The surface covered by this nanobody was mostly helical. It offered exposed leucine and aromatic side chains, with lysine, arginine and glutamate close by. It belonged to the target, a ChaB family protein from an unclassified Massilia, whose sequence here may represent just one domain.

Target sequence: MPYRSISELPPKVRASLPQYAHETYQQVFNEAWDQYADRGEAREQSAHLLAWKTAVKRKYRKNEETGDWEPAG

Starting nanobody (VHH): QVQLVESGGGSVQPGESLRLSCQASGRDFFDMSMAWYRQAPGKQRELVARIDFLDSTKYGDSAWGRFTISRDNTRNTVYLQMTSLNVEDTAVYYCNGRLVILGPNPYVIDYWGRGTQVTVSS

Predicted starting complex, target first:
């Protein structure tokens, strides 16, 4: 089911990503959920995985000198 | 290729506890949905518990309230803590790993371990 608000996101998403990444996660998940309507049991896991990878890659990058994650861009 | 190896099975008396472990080798453990299934002689294989990469869990009817699935991504390991065991829990327990391959048409690959025997008897 698509998420109606950020508060409905899985606890690990809310705890592991900064608040501004939560909106990206929700948007990507909901779009992927609709796109994957015919994927059966793969639908939910695929939408979560895409949303997670997008929110992490788009919002953060690893600083190679410090090892810390920092905002991209 | 992912390989799954179960351990922790054995013989116990009713009411006792066991913890099963499944060690995954290979890549992509974080991305996988991990599960325990079991099969008793003469019965169909059934889901016991599943945990996805976001730590969301689902339990089969046979496990409700007695078993706990957990995962440790630093050790590439999934666990099944079983308590209050009874004779009906006697079965071979199998580790399953489900990997989604992303793309325009996502699909899944299931990996299975060889199983570990759990025997509950007086």
């Amino acid at each position: 089911m698509p998420y109606r608000s950020i508060s409905e996101l899985p606890p690990k998403v809310r705890a592991s990503l900064p608040q501004y990444a939560h909106e990206t996660y929700q948007q990507v998940f909901n779009e992927a959920w609709d796109q994957y309507a015919d994927r059966g049991e793969a639908r939910e896991q695929s939408a979560h995985l895409l949303a997670w990878k997008t929110a992490v890659k788009r919002k953060y990058r690893k600083n190679e000198e410090t090892g810390d994650w920092e905002p991209a861009g | 290729q992912v390989q799954l190896v179960e351990s922790g099975g054995g013989s116990v008396q009713p009411g006792e506890s066991l913890r099963l472990s499944c060690q995954a080798s290979g890549r992509d453990f974080f991305d996988m949905s991990m599960a325990w299934y079991r099969q008793a002689p003469g019965k169909q294989r059934e889901l016991v518990a599943r945990i996805d990469f976001l730590d969301s869990t689902k339990y089969g009817d046979s496990a409700w309230g007695r078993f706990t699935i957990s995962r440790d991504n630093t050790r590439n390991t999934v666990y099944l803590q079983m308590t209050s065991l009874n004779v009906e829990d006697t079965a071979v327990y199998y580790c399953n790993g489900r990997l989604v391959i992303l793309g325009p048409n996502p699909y899944v690959i299931d990996y299975w371990g060889r199983g570990t025997q759990v025997t509950v008897s007086s």

Numbering runs sequentially along each chain and follows no antibody scheme. Every structure here was predicted, and every binding outcome was computed from those structures rather than measured.

In the starting model, the binder's CDR1 lay against target Leu49, Trp52 and Lys53. CDR2 spanned the target from Pro10, Lys12 and Val13 to His48, Leu49 and Trp52, while CDR3 ran along residues from Tyr36 to Lys53. Each round introduced mutations into the incumbent, the best binder so far.

## Round 1: Val108Tyr

Binder Val108, in CDR3, rested on target Ala42. Against the incumbent, Val108Tyr likely tied on predicted binding. The larger ring found no partner beyond the same alanine, and the mutation was not kept.

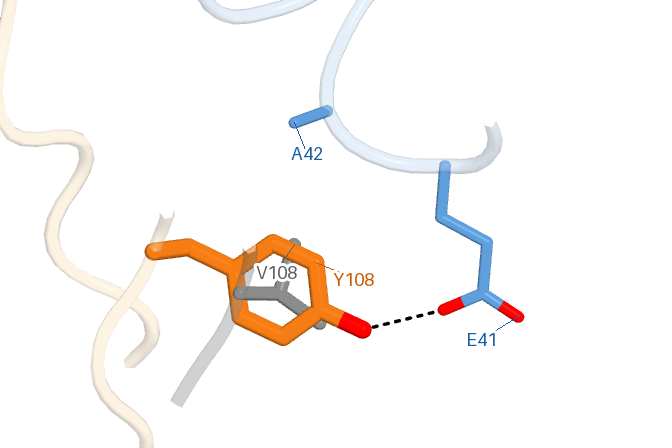
Val108Tyr beside target Glu41 and Ala42, with the old side chain gray, the new one orange and target residues blue. Here and below, any dashes link polar atoms that lie close in one sampled model; the text goes by what most predictions agree on, which may be fewer bonds.

## Round 2: Phe53Tyr + Leu102Ala + Pro106Ile

In CDR2, Phe53 contacted target His48, Leu49 and Trp52 and made a backbone hydrogen bond to Lys12. In CDR3, Leu102 covered target Ser46, Leu49, Leu50 and Lys53, and Pro106 met target Tyr36, Arg39 and Ser46. The prediction for this trio was unfavorable. The variant could not be placed reliably, so no single mutation could be blamed.

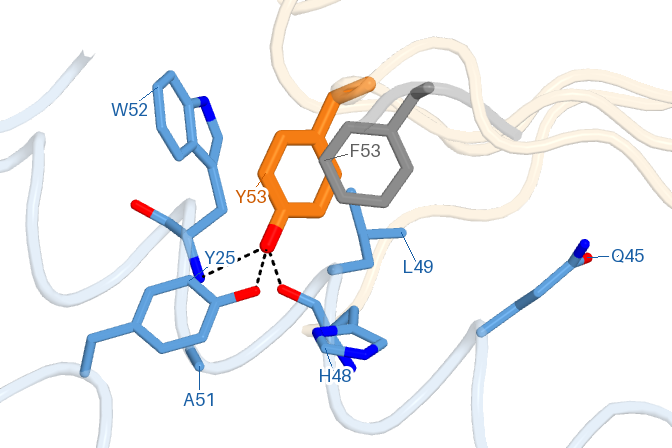
Phe53Tyr among target residues including His48, Leu49 and Trp52.

## Round 3: Phe53Leu + Leu54His + Val100Ser

Binder Phe53 and Leu54 shared target His48 and Trp52, while Val100 in CDR3 touched target Gln45 and Ser46. With all three replaced, computed binding was greatly diminished. No dependable arrangement emerged, but losing a ring and making two nonpolar side chains polar plausibly removed much hydrophobic contact.

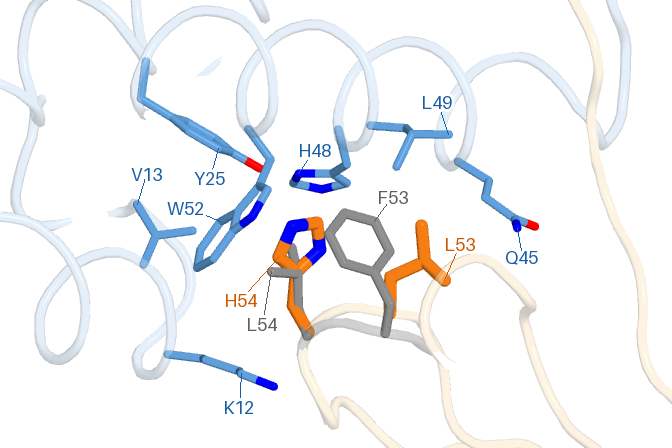
Leu54His and Phe53Leu, laid onto the incumbent's pose, near target Val13, His48, Leu49 and Trp52.

## Round 4: Leu54Gly

Leu54 in CDR2 nestled among target Pro10, Lys12, Val13, His48 and Trp52. It seemed that Leu54Gly left predicted affinity lower. The new contacts were uncertain, but glycine has no side chain and probably could not bridge these two stretches of the target.

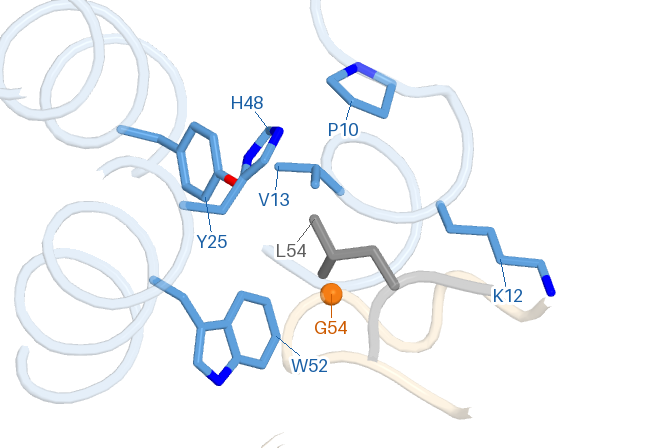
Leu54Gly with target Pro10, Lys12, Val13, His48 and Trp52.

## Round 5: Leu102His

Binder Leu102 lay across target Leu49 and Leu50, with Ser46 and Lys53 alongside. Carrying Leu102His, the modelled complex appeared less stable than the incumbent. Its geometry was unresolved, though a polar imidazole would be a poor match for a leucine patch.

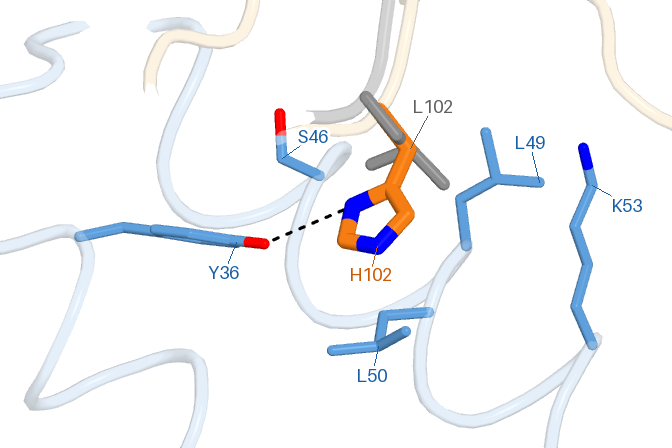
Leu102His facing target Ser46, Leu49, Leu50 and Lys53.

## Round 6: Phe53Thr

The ring of binder Phe53 sat against target His48, Leu49 and Trp52. Compared with the incumbent, Phe53Thr likely lost on predicted binding. There was no trustworthy pose to inspect, but a short, partly polar threonine presumably could not cover this aromatic and aliphatic surface.

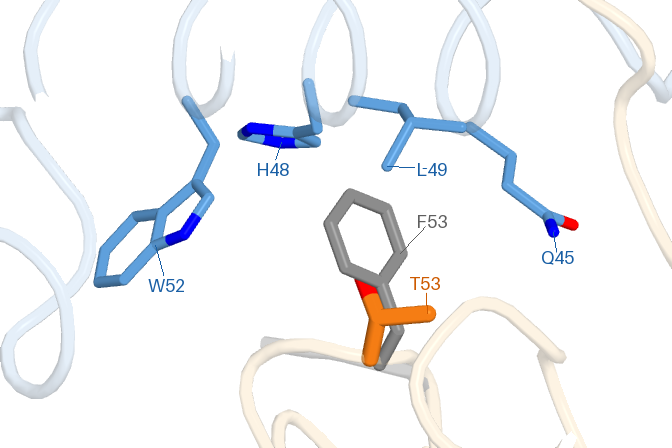
Phe53Thr near target Gln45, His48, Leu49 and Trp52.

## Round 7: Leu102Met

Leu102 in CDR3 reached target Ser46, Leu49, Leu50 and Lys53. Leu102Met had essentially no effect on computed binding and was not adopted. Methionine kept all these partners except Lys53, suggesting that another long, nonpolar side chain could do the same job.

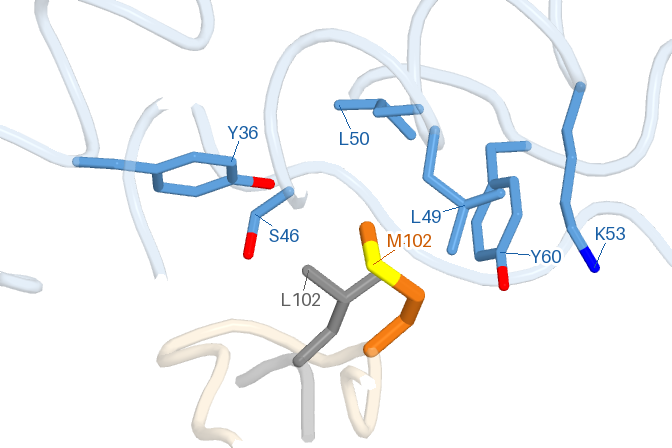
Leu102Met alongside target Ser46, Leu49, Leu50 and Lys53.

## Round 8: Leu102Val

Here the binder leucine lying on target Leu49 and Leu50 was shortened to valine. Predicted binding was diminished, and the model settled on no clear pose. Together with histidine and methionine, valine suggested that the position needed reach as well as nonpolar character.

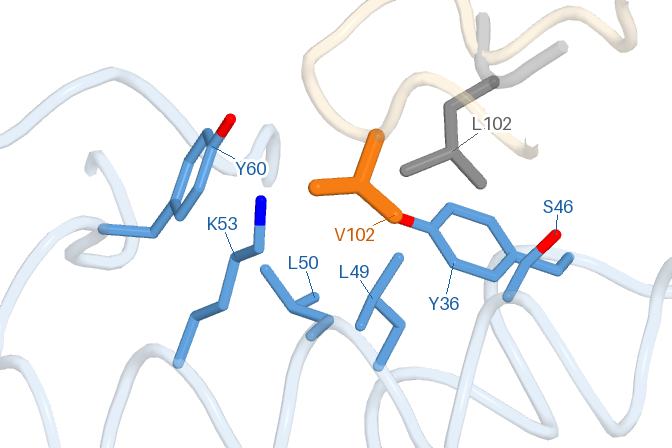
Leu102Val with target Tyr36, Ser46, Leu49, Leu50 and Lys53.

## Round 9: Pro106Asp

Pro106 in CDR3 leaned on target Tyr36, Arg39 and Ser46. Pro106Asp appeared to leave computed affinity lower. Aspartate might in principle pair with the arginine, but no reliable structure supported that. Proline's nonpolar ring, or its restraint on the loop, may have been worth more than a charge.

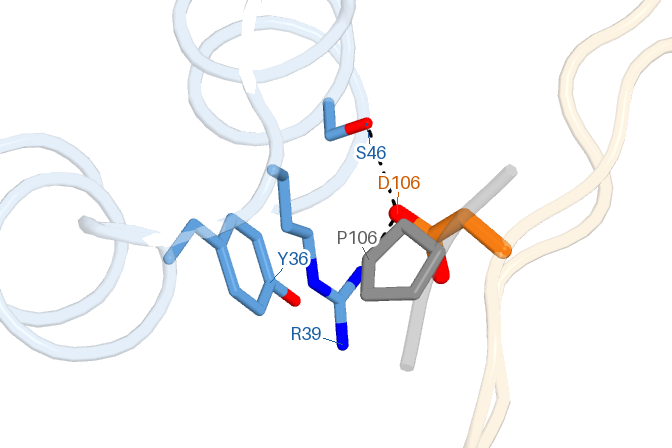
Pro106Asp beside target Tyr36, Arg39 and Ser46.

## Round 10: Asp55Gly + Ser56Asn + Lys58Asp

In CDR2, Asp55 formed a salt bridge with target Lys12, whereas Ser56 and Lys58 had no lasting contact. With these mutations, the predicted complex appeared about as stable as the incumbent, which stayed.

The salt bridge disappeared, as did binder Phe53's hydrogen bond to target Lys12 and binder Leu54's contact with target Pro10. Of the new residues, only Asn56 grazed the target, at Pro10 and Lys12. Elsewhere, binder Ser33 gained a hydrogen bond to target Gln45, and binder Val100 reached target Leu49. These gains may have offset the losses.

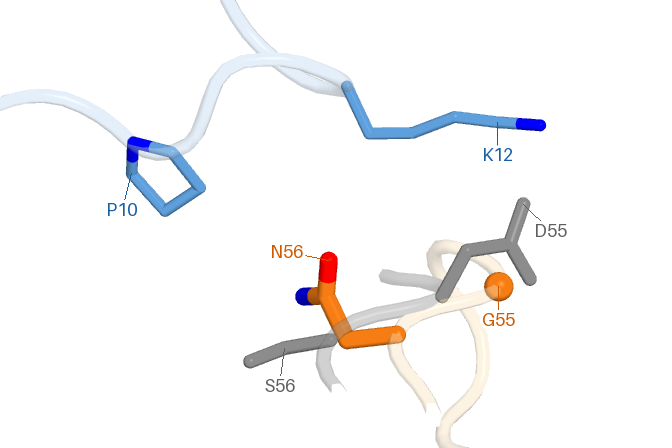
Asp55Gly and Ser56Asn near target Pro10 and Lys12.

## Round 11: Phe53Ser + Asp55Tyr + Pro106Gln

Binder Phe53 occupied the patch around target Trp52, Asp55 paired with target Lys12, and Pro106 met target Tyr36, Arg39 and Ser46. Against the incumbent, the combination likely lost heavily on predicted binding. Its contacts could not be established, but disturbing three contact points together probably compounded the cost.

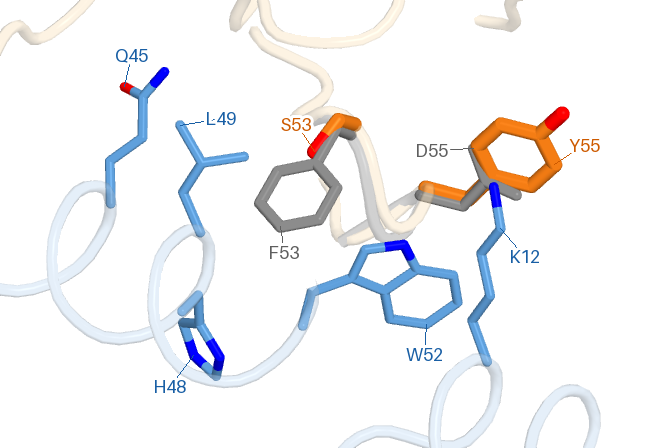
Phe53Ser and Asp55Tyr, overlaid on the incumbent's pose, with target Lys12, His48, Leu49 and Trp52.

## Round 12: Gly103Asp

Gly103 in CDR3 only brushed target Tyr36. Gly103Asp was computed to be unfavorable for binding. The variant had no well-defined pose, and so faint an original contact did not explain the result. The loop may have needed glycine's backbone freedom.

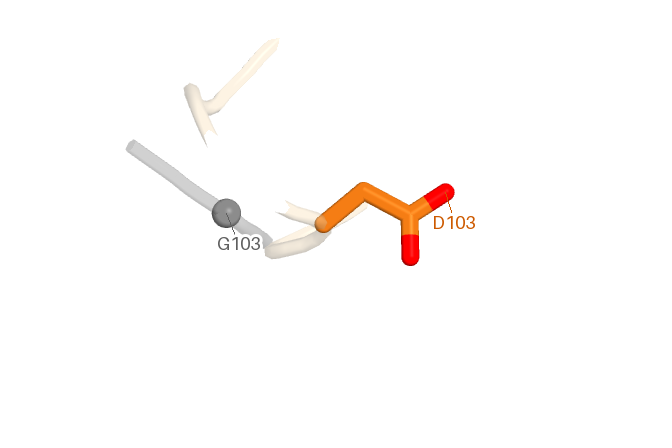
Gly103Asp, with no target residue close enough to be drawn.

## Round 13: Asp31Ser + Asn105Gln + Val108Tyr

Asp31 in CDR1 touched target Leu49 and formed a salt bridge with Lys53. In CDR3, Asn105 skimmed target Arg39 and Val108 rested on target Ala42. Predicted binding was enhanced by the three mutations, and this variant replaced the starting design as incumbent.

Ser31 gave up the salt bridge but kept target Leu49 and added a backbone hydrogen bond to Gln45. The longer Gln105 settled against target Arg39. Tyr108 contacted target Glu41 and Ala42 and hydrogen-bonded to the glutamate, a natural partner for its hydroxyl. Val108Tyr alone had tied in round 1, so the gain seemed to require at least one of its companions.

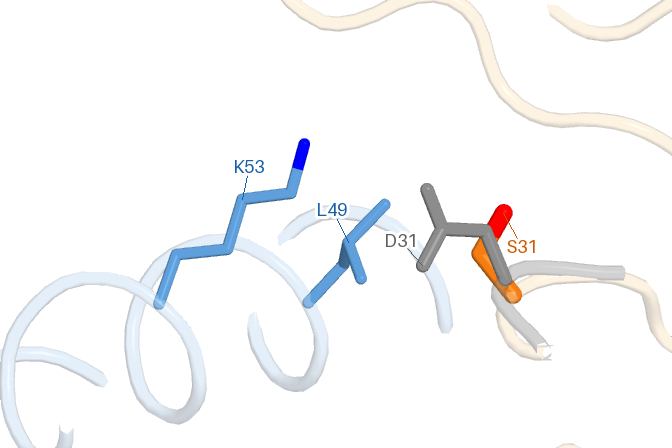
Asp31Ser beside target Leu49 and Lys53.

## Round 14: Val100Phe

Val100 in CDR3 sat on target Gln45 and Ser46. It seemed that Val100Phe left predicted affinity higher, and it was carried forward. Phe100 kept target Gln45 and exchanged Ser46 for Ala42. A broad ring probably covered more of the helix, where the small alanine left room.

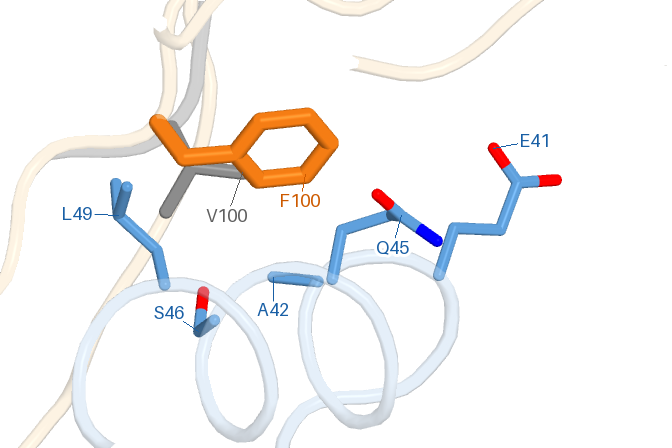
Val100Phe with target Glu41, Ala42, Gln45, Ser46 and Leu49.

## Round 15: Phe100Ile + Gly103Asp + Gln105Asn

Within CDR3, Phe100 covered target Ala42 and Gln45, Gly103 lightly touched target Tyr36, and Gln105 lay against target Arg39. Carrying these mutations, the modelled complex appeared far less stable than the incumbent. Its arrangement was uncertain. Gly103Asp had already lost alone, and removing the ring and shortening residue 105 may have added to the damage.

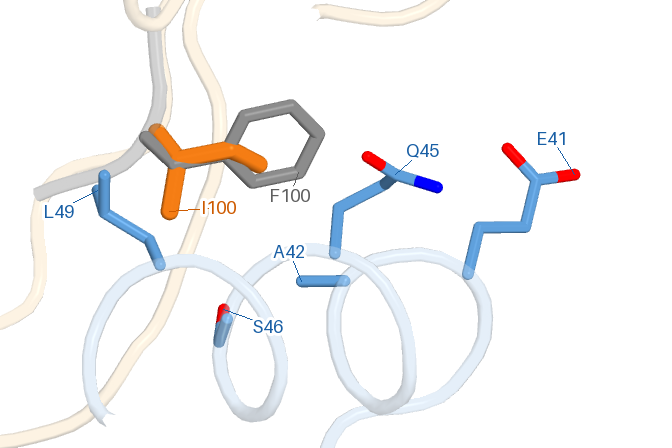
Phe100Ile near target Ala42, Gln45 and Ser46.

## Round 16: Phe30Trp

Phe30 in CDR1 contacted target Trp52. Against the incumbent, Phe30Trp likely won on predicted binding, and it was kept. Trp30 retained target Trp52 and extended to Leu49 and Lys53. The larger indole plausibly buried more nonpolar surface, perhaps including the lysine's hydrocarbon stem.

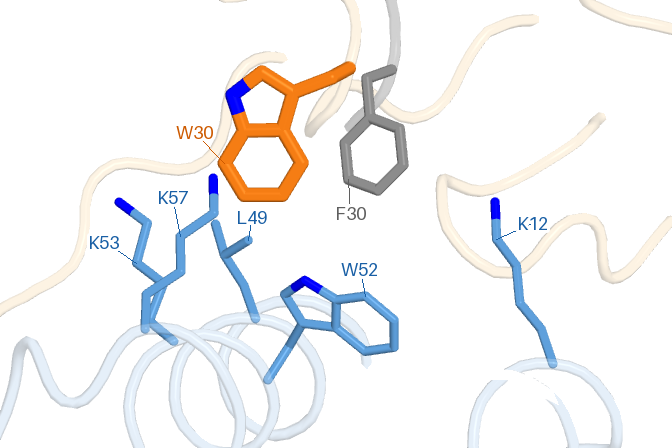
Phe30Trp facing target Leu49, Trp52 and Lys53.

## Round 17: Phe53Asp

Binder Phe53 still lay against target His48, Leu49 and Trp52, with its backbone hydrogen bond to Lys12. The prediction for Phe53Asp was strongly unfavorable, and the incumbent stood. No credible pose resulted. A small, charged side chain would be expected both to lose the ring's packing and to resist burial.

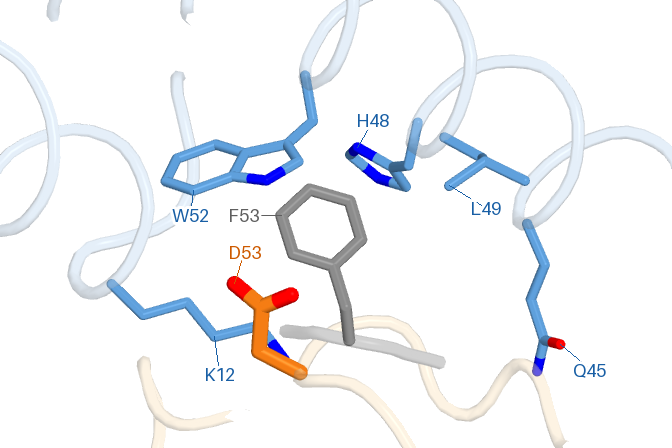
Phe53Asp among target Lys12, His48, Leu49 and Trp52.

## The resulting design and the target's preferences

The best design overall came from round 16 and carried Phe30Trp + Asp31Ser + Val100Phe + Asn105Gln + Val108Tyr. Its predicted binding was far better than that of the start, and its interface was modelled with confidence.

Final nanobody: QVQLVESGGGSVQPGESLRLSCQASGRDFWSMSMAWYRQAPGKQRELVARIDFLDSTKYGDSAWGRFTISRDNTRNTVYLQMTSLNVEDTAVYYCNGRLFILGPQPYYIDYWGRGTQVTVSS

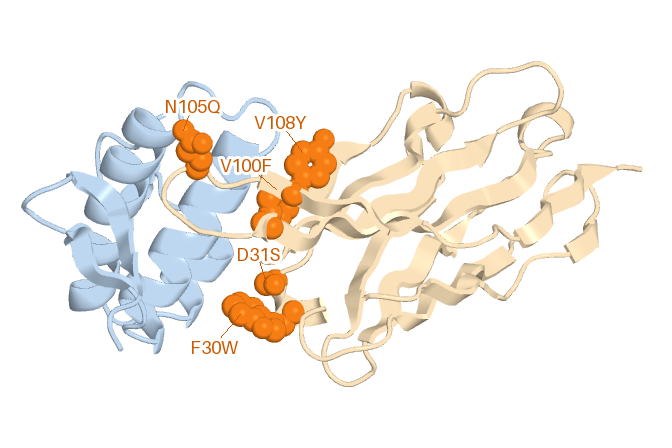
The whole final complex, with the target pale blue, the binder pale orange and side chains that differ from the start as orange spheres.

The predictions favored large nonpolar side chains over the target's hydrophobic patch. Binder Trp30 and Phe53 shared target Leu49 and Trp52, while binder Leu54 linked target Pro10 and Val13 with His48 and Trp52. Along the same helical surface, they favored an aromatic ring at binder position 100, over target Ala42 and Gln45, and leucine or methionine at position 102, over target Leu49 and Leu50.

Polar contacts surrounded this core. Binder Arg98 formed a salt bridge and Tyr108 a hydrogen bond with target Glu41, and binder Asp52 hydrogen-bonded to target Gln45. Binder Gln105 and Pro106 both lay against target Arg39, while Ser31 kept only its contact with target Leu49. The salt bridges to the target's lysines seemed negotiable, at least alongside other mutations, although binder Asp55 retained its bridge to Lys12.

The predictions argued against small polar or charged residues at binder position 53, removing the side chain at 54, a short or polar residue at 102, and aspartate in place of Gly103 or Pro106. They favored preserving the hydrophobic core and those loop residues while adding aromatic surface at positions 30 and 100.